Biochemist: Which surface of this TolB family protein does the minibinder cover?

The target is MSFDDGYGQIFVMNEDGTGLRQVTPTVTGEMSDTRYANYASISPDGSSIAYTRNGRFIESVDLESGDSRTLYEGGYQPTFSPDGSTIAFTSPYGISAMKVDGSEVRLLAREESAFGATFTPDGTQVVFNIGGYIVAVPAAGGESRVVLRDHFWNADPVFTPDGSTVVFSSNRGGNNGSELYSMSATGGPITALTDTYAVHPQVNAGGSRIIYNRATTRTGELVTDIVNYERSELATMNLDGTDQVRLIPQSITAQDASFGGGRP

The starting binder, 85 residues long, is MKLPPDARLVRRFVFEDDDGDLLIVGIYRDRETGKLYVVFVYVNDPDRYERYELAPNDHVVFAMRTADDDVYVITSSGEVFTYKK

Computed backbone of the complex, before any changes:
């Protein structure tokens, strides 16, 4: 899986936290370095990572050779399709898709406030945010449909590998923050998964664990209110929100995990 | 640039404009009051910065460049802060 450290570097590791390594250059100097990388997505076969550089470029890095290349200018938050052939991304015009070599760019949804695209496990839909509501569009193109819209802010949709459950973040808990929730992919009751600050969920390939960002104080206490937020860390939990555990040592800042590799 | 006396950086975004200049969007928390701020600043022109206070119970969801090459920040309340070069 891949993640960024919040300081402009992308890392990979195994799902158990072992095998940690950096895959993009160390950013030198404060924010003046032109190599600032974030929003990593690992390819389904684990061979490459697509990421955002300097909030301007979508780039890819080959994990075996370490070679990188620019795929697109003016795009953000790349994500691979389940078959690894397509990348969906955010642009100023909405949600777009392209082939993994950067060719055949097309607009899927025209929305200036769209962000946070992901594919359904069958690859037929792209799910994203428009402001605080969750929307889907056919990956082949077509009309959008609303997945979730209510009086709360709802973001970061991801599906379990069987496509039956969507996990998302929301402010519906009434805290000055965000927590994780789940619902059936066909709608229905919303279940709380965390009662502390949590965002950016991903589901592992086996469909057994959710990996997410949570926030702590300087001394490592979990927070509910973003005003007490000092650190971001990766954690894992069961699909029902039980067994919440830190994935990486507190000495390493980590955010925005992406699963990939080894899936048939 | 000027920040509240006890401000702490919580999150940042980096944007390269068409001239190759780097804009930093920093999310700061004033530890004394708990208030959050969005700060826009160019690395090579730090005296030209903009600072906005977030409403209570609001937080930054996303930041991106617009089609007009400006940068904006969307908050959980739906508020938008735009920086024009």
């Amino acid at each position: 899986m891949s993640f960024d450290d919040g300081y402009g570097q992308i890392f990979v590791m195994n799902e158990d936290g072992t095998g940690l390594r950096q895959v993009t250059p160390t950013v030198t100097g404060e924010m003046s370095d032109t190599r600032y990388a974030n929003y990593a997505s690992i390819s389904p076969d684990g061979s490459s990572i697509a990421y955002t550089r300097n909030g301007r470029f979508i780039e890819s890095v080959d994990l075996e050779s370490g070679d990188s290349r620019t795929l697109y200018e003016g795009g953000y938050q790349p994500t691979f399709s389940p078959d690894g052939s397509t990348i969906a991304f955010t642009s100023p015009y909405g949600i777009s898709a392209m082939k993994v070599d950067g060719s055949e760019v097309r607009l899927l949804a025209r929305e200036e406030s769209a962000f946070g695209a992901t594919f359904t496990p069958d690859g037929t839909q792209v799910v994203f945010n428009i402001g605080g509501y969750i929307v889907a569009v056919p990956a082949a193109g077509g009309e959008s449909r609303v997945v979730l819209r209510d009086h709360f802010w709802n973001a970061d949709p991801v599906f379990t590998p069987d496509g039956s459950t969507v996990v998302f973040s929301s402010n519906r808990g009434g805290n000055n923050g965000s927590e994780l929730y789940s619902m059936s992919a066909t709608g229905g009751p919303i279940t709380a998964l965390t009662d502390t600050y949590a965002v950016h969920p991903q589901v592992n390939a086996g469909g057994s664990r959710i990996i997410y960002n949570r926030a702590t104080t300087r001394t490592g206490e979990l927070v509910t209110d973003i005003v007490n937020y000092e650190r971001s860390e990766l954690a894992t939990m069961n699909l029902d929100g039980t067994d919440q555990v830190r994935l990486i040592p507190q000495s390493i800042t980590a955010q925005d995990a992406s699963f990939g590799g080894g899936r048939p | 640039m000027k920040l509240p006396p006890d401000a702490r950086l919580v999150r940042r975004f980096v944007f390269e404009d068409d001239d190759g200049d780097l804009l930093i969007v920093g999310i700061y928390r004033d530890r004394e009051t708990g208030k959050l701020y969005v700060v826009f600043v160019y690395v090579n022109d730090p005296d030209r910065y903009e600072r906005y206070e977030l409403a209570p119970n609001d937080h930054v969801v996303f930041a991106m460049r617009t089609a007009d090459d400006d940068v904006y920040v969307i908050t959980s309340s739906g508020e938008v802060f735009t920086y024009k070069k």

Structural biologist: A broad, loop-rich face, with aromatic residues such as the target's Tyr36, Tyr76, Phe115 and Trp153, and charges at Arg56 and Glu230. All structures and outcomes here are computed, not measured.

Biochemist: What does mutating the binder's Val43 to Thr do?

Structural biologist: Predicted binding is essentially unchanged. This loop valine touches the target's Met31 and Ser32; threonine, similar in size but polar, keeps only Met31. We stay with the starting design.

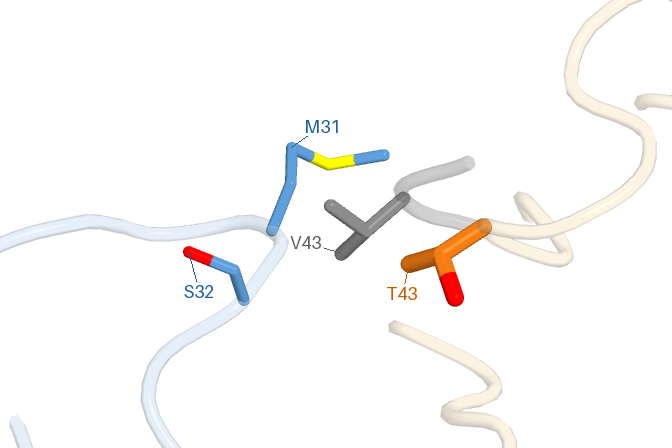
Val43 to Thr beside target Met31 and Ser32, with the old side chain gray, the new one orange and target residues blue. In every panel, a dashed line is a polar contact in that particular model; some don't hold up in repeat predictions, and the text doesn't count them.

Biochemist: And Asn57 to Lys, in another loop?

Structural biologist: No real change is predicted, so it is dropped. Lysine still rests against the target's Asn176 and adds a backbone hydrogen bond there, but its charge finds no partner.

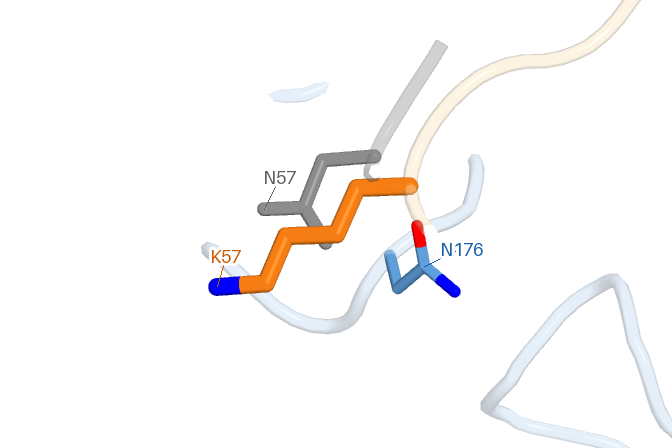
Asn57 to Lys near target Asn176.

Biochemist: What about Arg12 to Asn, in the first strand?

Structural biologist: The complex is predicted to be about as stable as before. Asparagine retains arginine's packing on the target's Tyr36 and adds hydrogen bonding, without evident benefit. Arg12 stays.

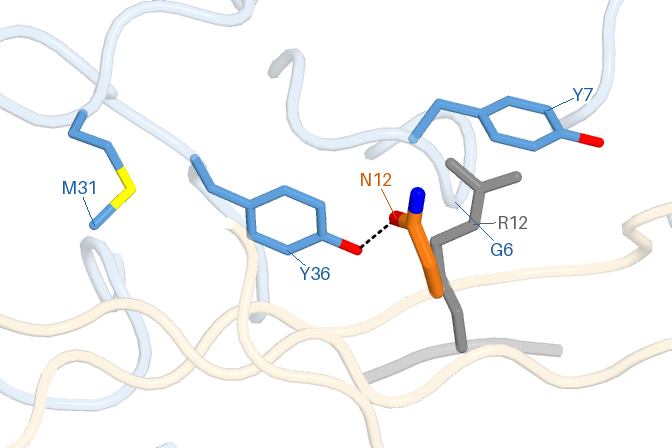
Arg12 to Asn with target Gly6, Tyr7, Met31 and Tyr36.

Biochemist: How does Asp58 to Ala fare?

Structural biologist: It is predicted to stabilize the complex, and this design becomes the current lead. The loop aspartate has no steady target contact, and alanine only grazes the target's Asn176 and Ile226. However, the binder's Pro56 and Asn57 gain hydrogen bonds to target Asn176 and Asn175. Removing an unpaired charge may let the loop settle closer.

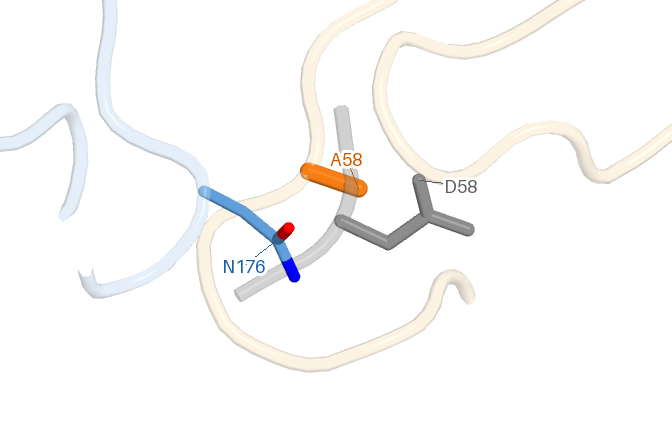
Asp58 to Ala near target Asn176.

Biochemist: And Val43 to Ala on that background?

Structural biologist: This is predicted to improve binding, so the current lead now carries both alanines. Like threonine, alanine keeps the target's Met31 and loses Ser32, so its smaller size may be what helps. Elsewhere, the binder's Ile74 gains packing on target Phe115.

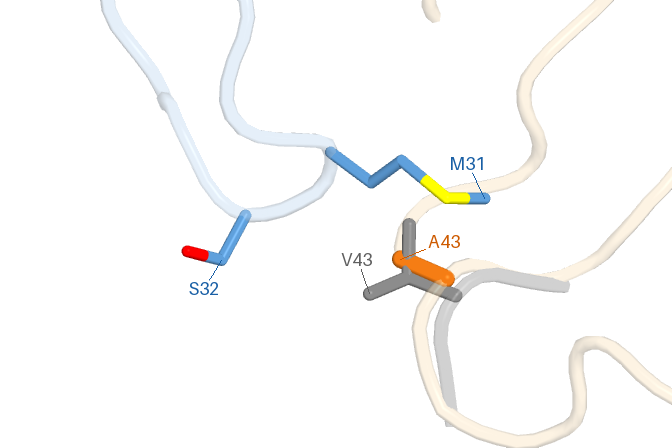
Val43 to Ala beside target Met31 and Ser32.

Biochemist: What happens with Val10 to Pro plus Arg65 to Gln?

Structural biologist: The pair is predicted to destabilize the complex severely. Glutamine preserves the backbone hydrogen bond to the target's Tyr76. Proline still touches target Tyr229 but loses valine's backbone bond to Tyr7. Lacking an amide hydrogen, proline suits strands poorly, though either mutation could be responsible.

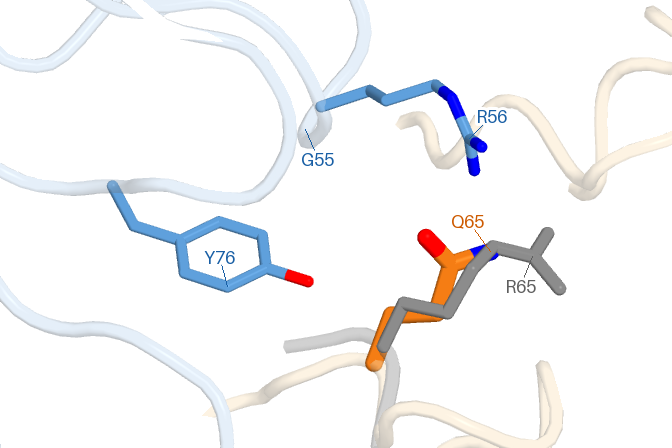
Arg65 to Gln with target Gly55, Arg56 and Tyr76.

Biochemist: Ala55 to Gln with Ser76 to Leu?

Structural biologist: Together these loop mutations are predicted to impair binding. Glutamine loses alanine's faint contact with the target's Asn176, while leucine trades serine's backbone hydrogen bond to target Asn171 for packing on Asn171 and Trp153. Their effects cannot be separated, and neither is kept.

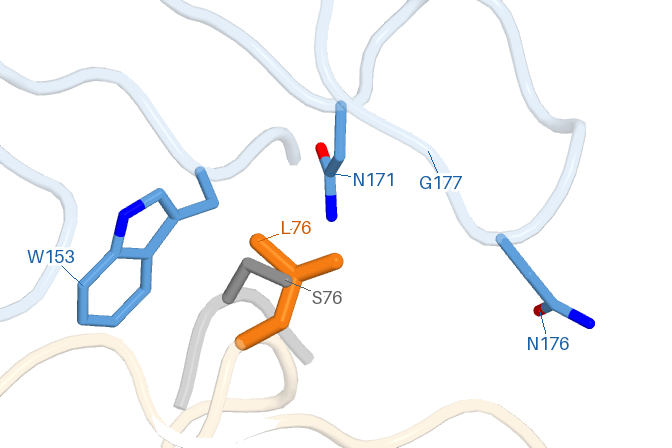
Ser76 to Leu among target Trp153, Asn171, Asn176 and Gly177.

Biochemist: How about Pro56 to Ser with Ala67 to Val?

Structural biologist: That design is predicted to destabilize the complex. Valine extends alanine's packing from the target's Tyr93 to Pro92. Serine, like proline, only brushes the target, but the binder's Asn57 loses its hydrogen bond to target Asn175. A looser loop is one possible cause.

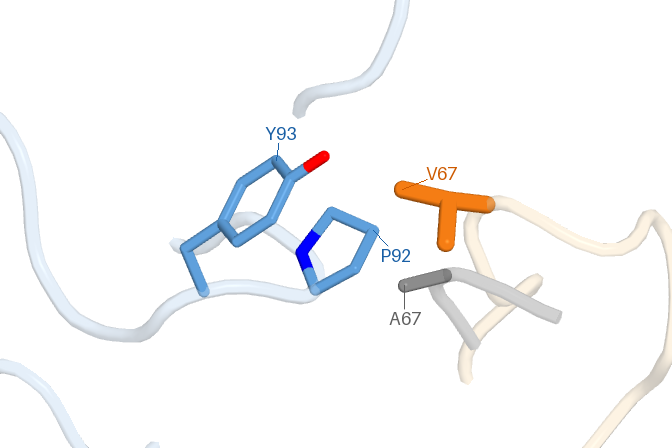
Ala67 to Val against target Pro92 and Tyr93.

Biochemist: Does Ile74 to Val matter, in the sixth strand?

Structural biologist: Predicted binding hardly moves. The shorter side chain lets go of the target's Phe115 but still meets Trp153, which apparently suffices. The current lead keeps isoleucine.

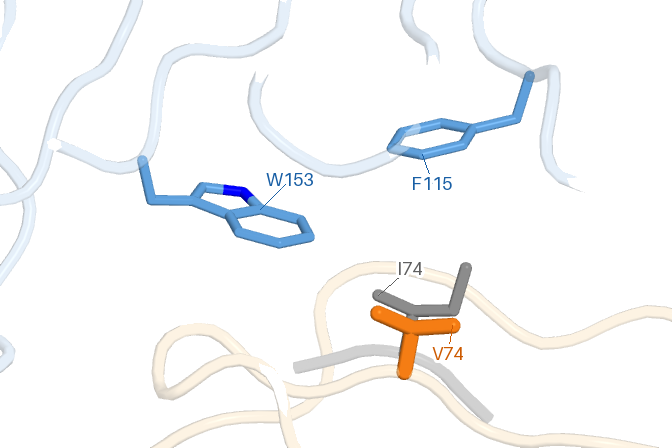
Ile74 to Val beside target Phe115 and Trp153.

Biochemist: And Val10 to Ala with Arg29 to Glu?

Structural biologist: They are predicted to impair binding greatly. Alanine loses the target's Tyr7 and Tyr229. Arg29, in the second strand, bonds to the backbone of target Val227 and Tyr229 and forms a salt bridge with Glu230; glutamate gives that up and puts like charges together. Both changes plausibly contribute.

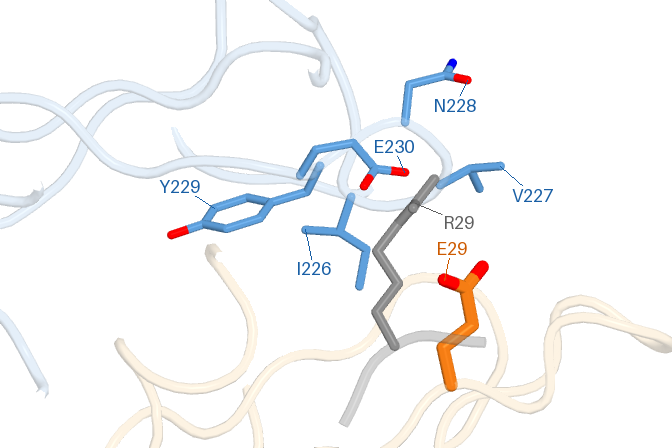
Arg29 to Glu facing target Ile226 through Glu230.

Biochemist: What about Phe13 to Tyr with Val61 to Ala?

Structural biologist: This pair is predicted to stabilize the complex greatly, and both join the current lead. Tyrosine, like phenylalanine, only skims the target's Tyr36, Asn38 and Tyr39, and alanine keeps valine's packing on target Phe115 and Trp153. The binder's Arg11 gains a salt bridge to target Asp4, but the contacts don't readily explain so large a gain or show which mutation supplies it.

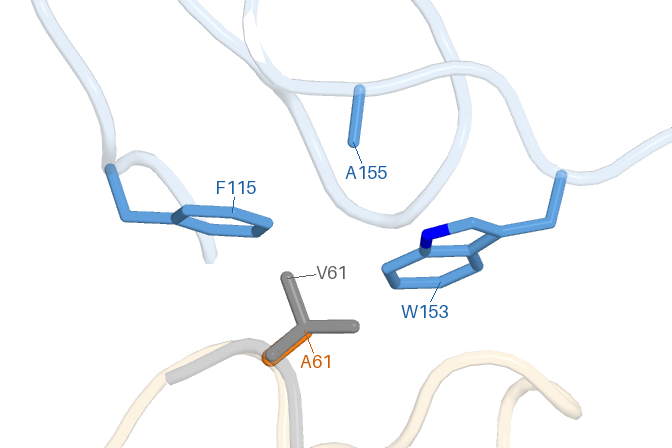
Val61 to Ala with target Phe115, Trp153 and Ala155.

Biochemist: Arg65 to Leu together with Ala67 to Arg?

Structural biologist: The combination is predicted to impair binding. Leucine keeps the backbone bond to the target's Tyr76 and removes a positive charge near target Arg56, while the new arginine pairs with target Glu112 but approaches Arg110. The binder's Glu16 loses its salt bridge to Arg56.

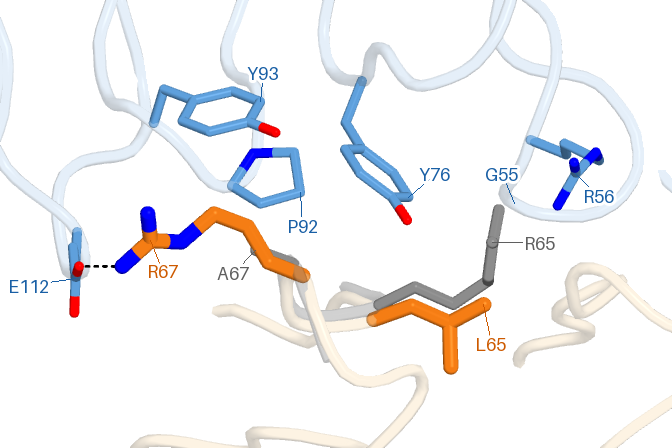
Arg65 to Leu and Ala67 to Arg with target Arg56, Tyr76, Pro92, Tyr93 and Glu112.

Biochemist: And Arg65 to Leu alone?

Structural biologist: By itself it is also predicted to destabilize the complex. The bond to target Tyr76 survives, but the target's Arg56 again switches its salt bridge from the binder's Glu16 to Asp18. Despite the like charge nearby, Arg65 may help organize this polar patch.

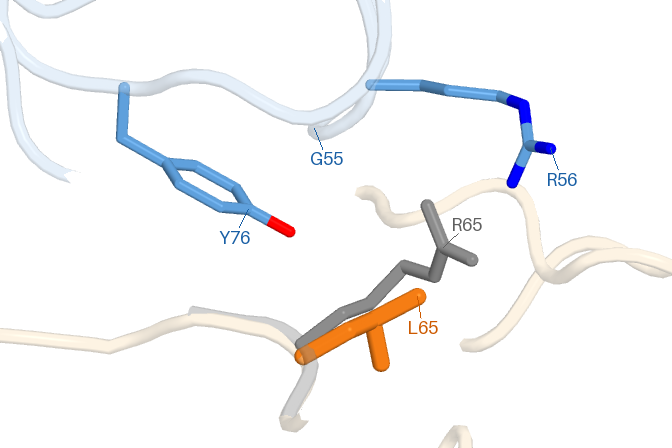
Arg65 to Leu near target Gly55, Arg56 and Tyr76.

Biochemist: What does Phe62 to Tyr do, in the fifth strand?

Structural biologist: It is predicted to impair binding severely. Phenylalanine nestles among the target's Tyr39, Tyr76, Gln77, Thr90 and Phe115; tyrosine retains only Phe115. The pocket probably has no room for a hydroxyl, which is also costly to bury unpaired.

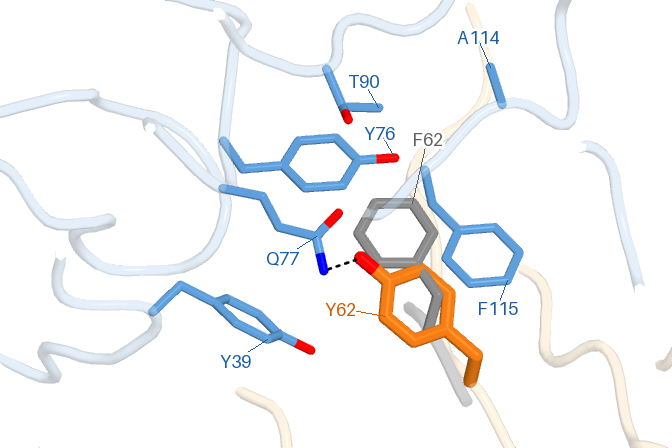
Phe62 to Tyr among target Tyr39, Tyr76, Gln77, Thr90 and Phe115.

Biochemist: And Tyr13 to Asn?

Structural biologist: This one is predicted to destabilize the complex. Asparagine replaces the ring's light contacts with a hydrogen bond to the target's Asn38, but the binder's Leu9 loses target Tyr7, and its Arg11 loses target Asp4. An aromatic residue may support the first strand better.

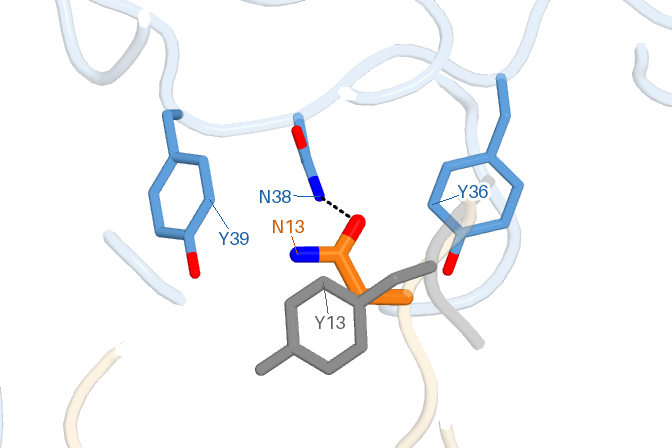
Tyr13 to Asn beside target Tyr36, Asn38 and Tyr39.

Biochemist: How does Ala67 to Arg do with Thr75 to Val?

Structural biologist: The design is predicted to impair binding. Arginine keeps the target's Tyr93 and adds Pro92 and a salt bridge to Glu112, while valine, like threonine, only grazes target Trp153. These contacts don't explain the decline.

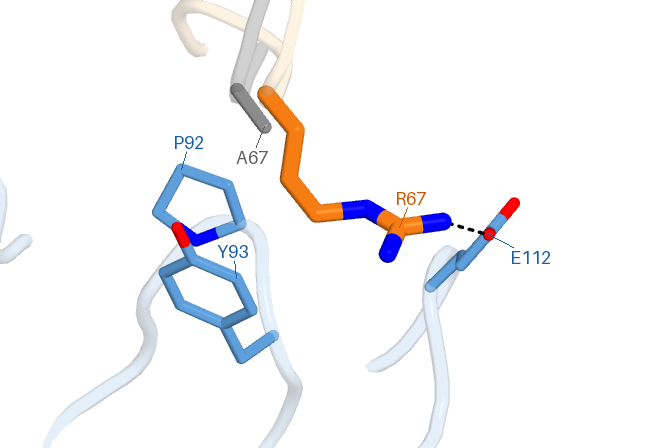
Ala67 to Arg with target Pro92, Tyr93 and Glu112.

Biochemist: What about Val14 to Trp?

Structural biologist: It is predicted to destabilize the complex markedly. Tryptophan keeps valine's backbone pairing with the target's Gly55 and its packing on Tyr36, but swaps Asn54 for Asp33. The binder's Leu9 and Arg11 again lose their grip, suggesting the bulky ring displaces the strand.

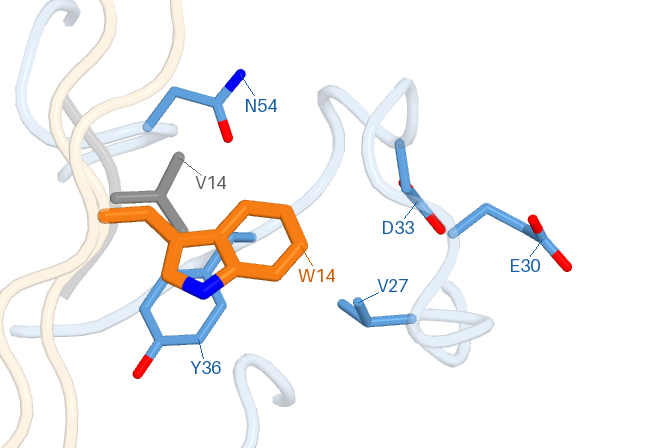
Val14 to Trp with target Glu30, Asp33, Tyr36 and Asn54.

Biochemist: Which design is best overall?

Structural biologist: The one combining Phe13 to Tyr, Val43 to Ala, Asp58 to Ala and Val61 to Ala. It is predicted to improve binding greatly over the start, with a confidently modelled interface.

Its sequence is MKLPPDARLVRRYVFEDDDGDLLIVGIYRDRETGKLYVVFVYANDPDRYERYELAPNAHVAFAMRTADDDVYVITSSGEVFTYKK

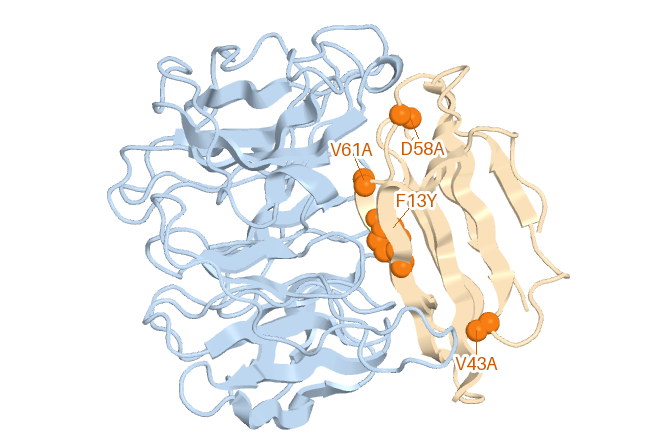
The final complex, target pale blue and binder pale orange, with mutated side chains as orange spheres.

Biochemist: So what does this target want from a binder?

Structural biologist: The predictions favor a first strand that pairs with the target's backbone at Gly6, Asn54 and Gly55, with a compact Val14 and an aromatic residue at binder position 13. They favor Phe62 in the pocket by target Tyr76 and Phe115, and alanine at binder positions 43 and 58. Ala61 and Val10 also look suitable, though they are only changed alongside other mutations. Charges pair in the best model: binder Glu16 with target Arg56, and binder Arg29 with target Glu230.

The predictions argue against a hydroxyl at binder position 62, a bulky ring at 14 and leucine at 65, and less certainly against proline at 10, glutamate at 29 and larger residues at 67. An added hydrogen bond or salt bridge does not by itself ensure better predicted binding.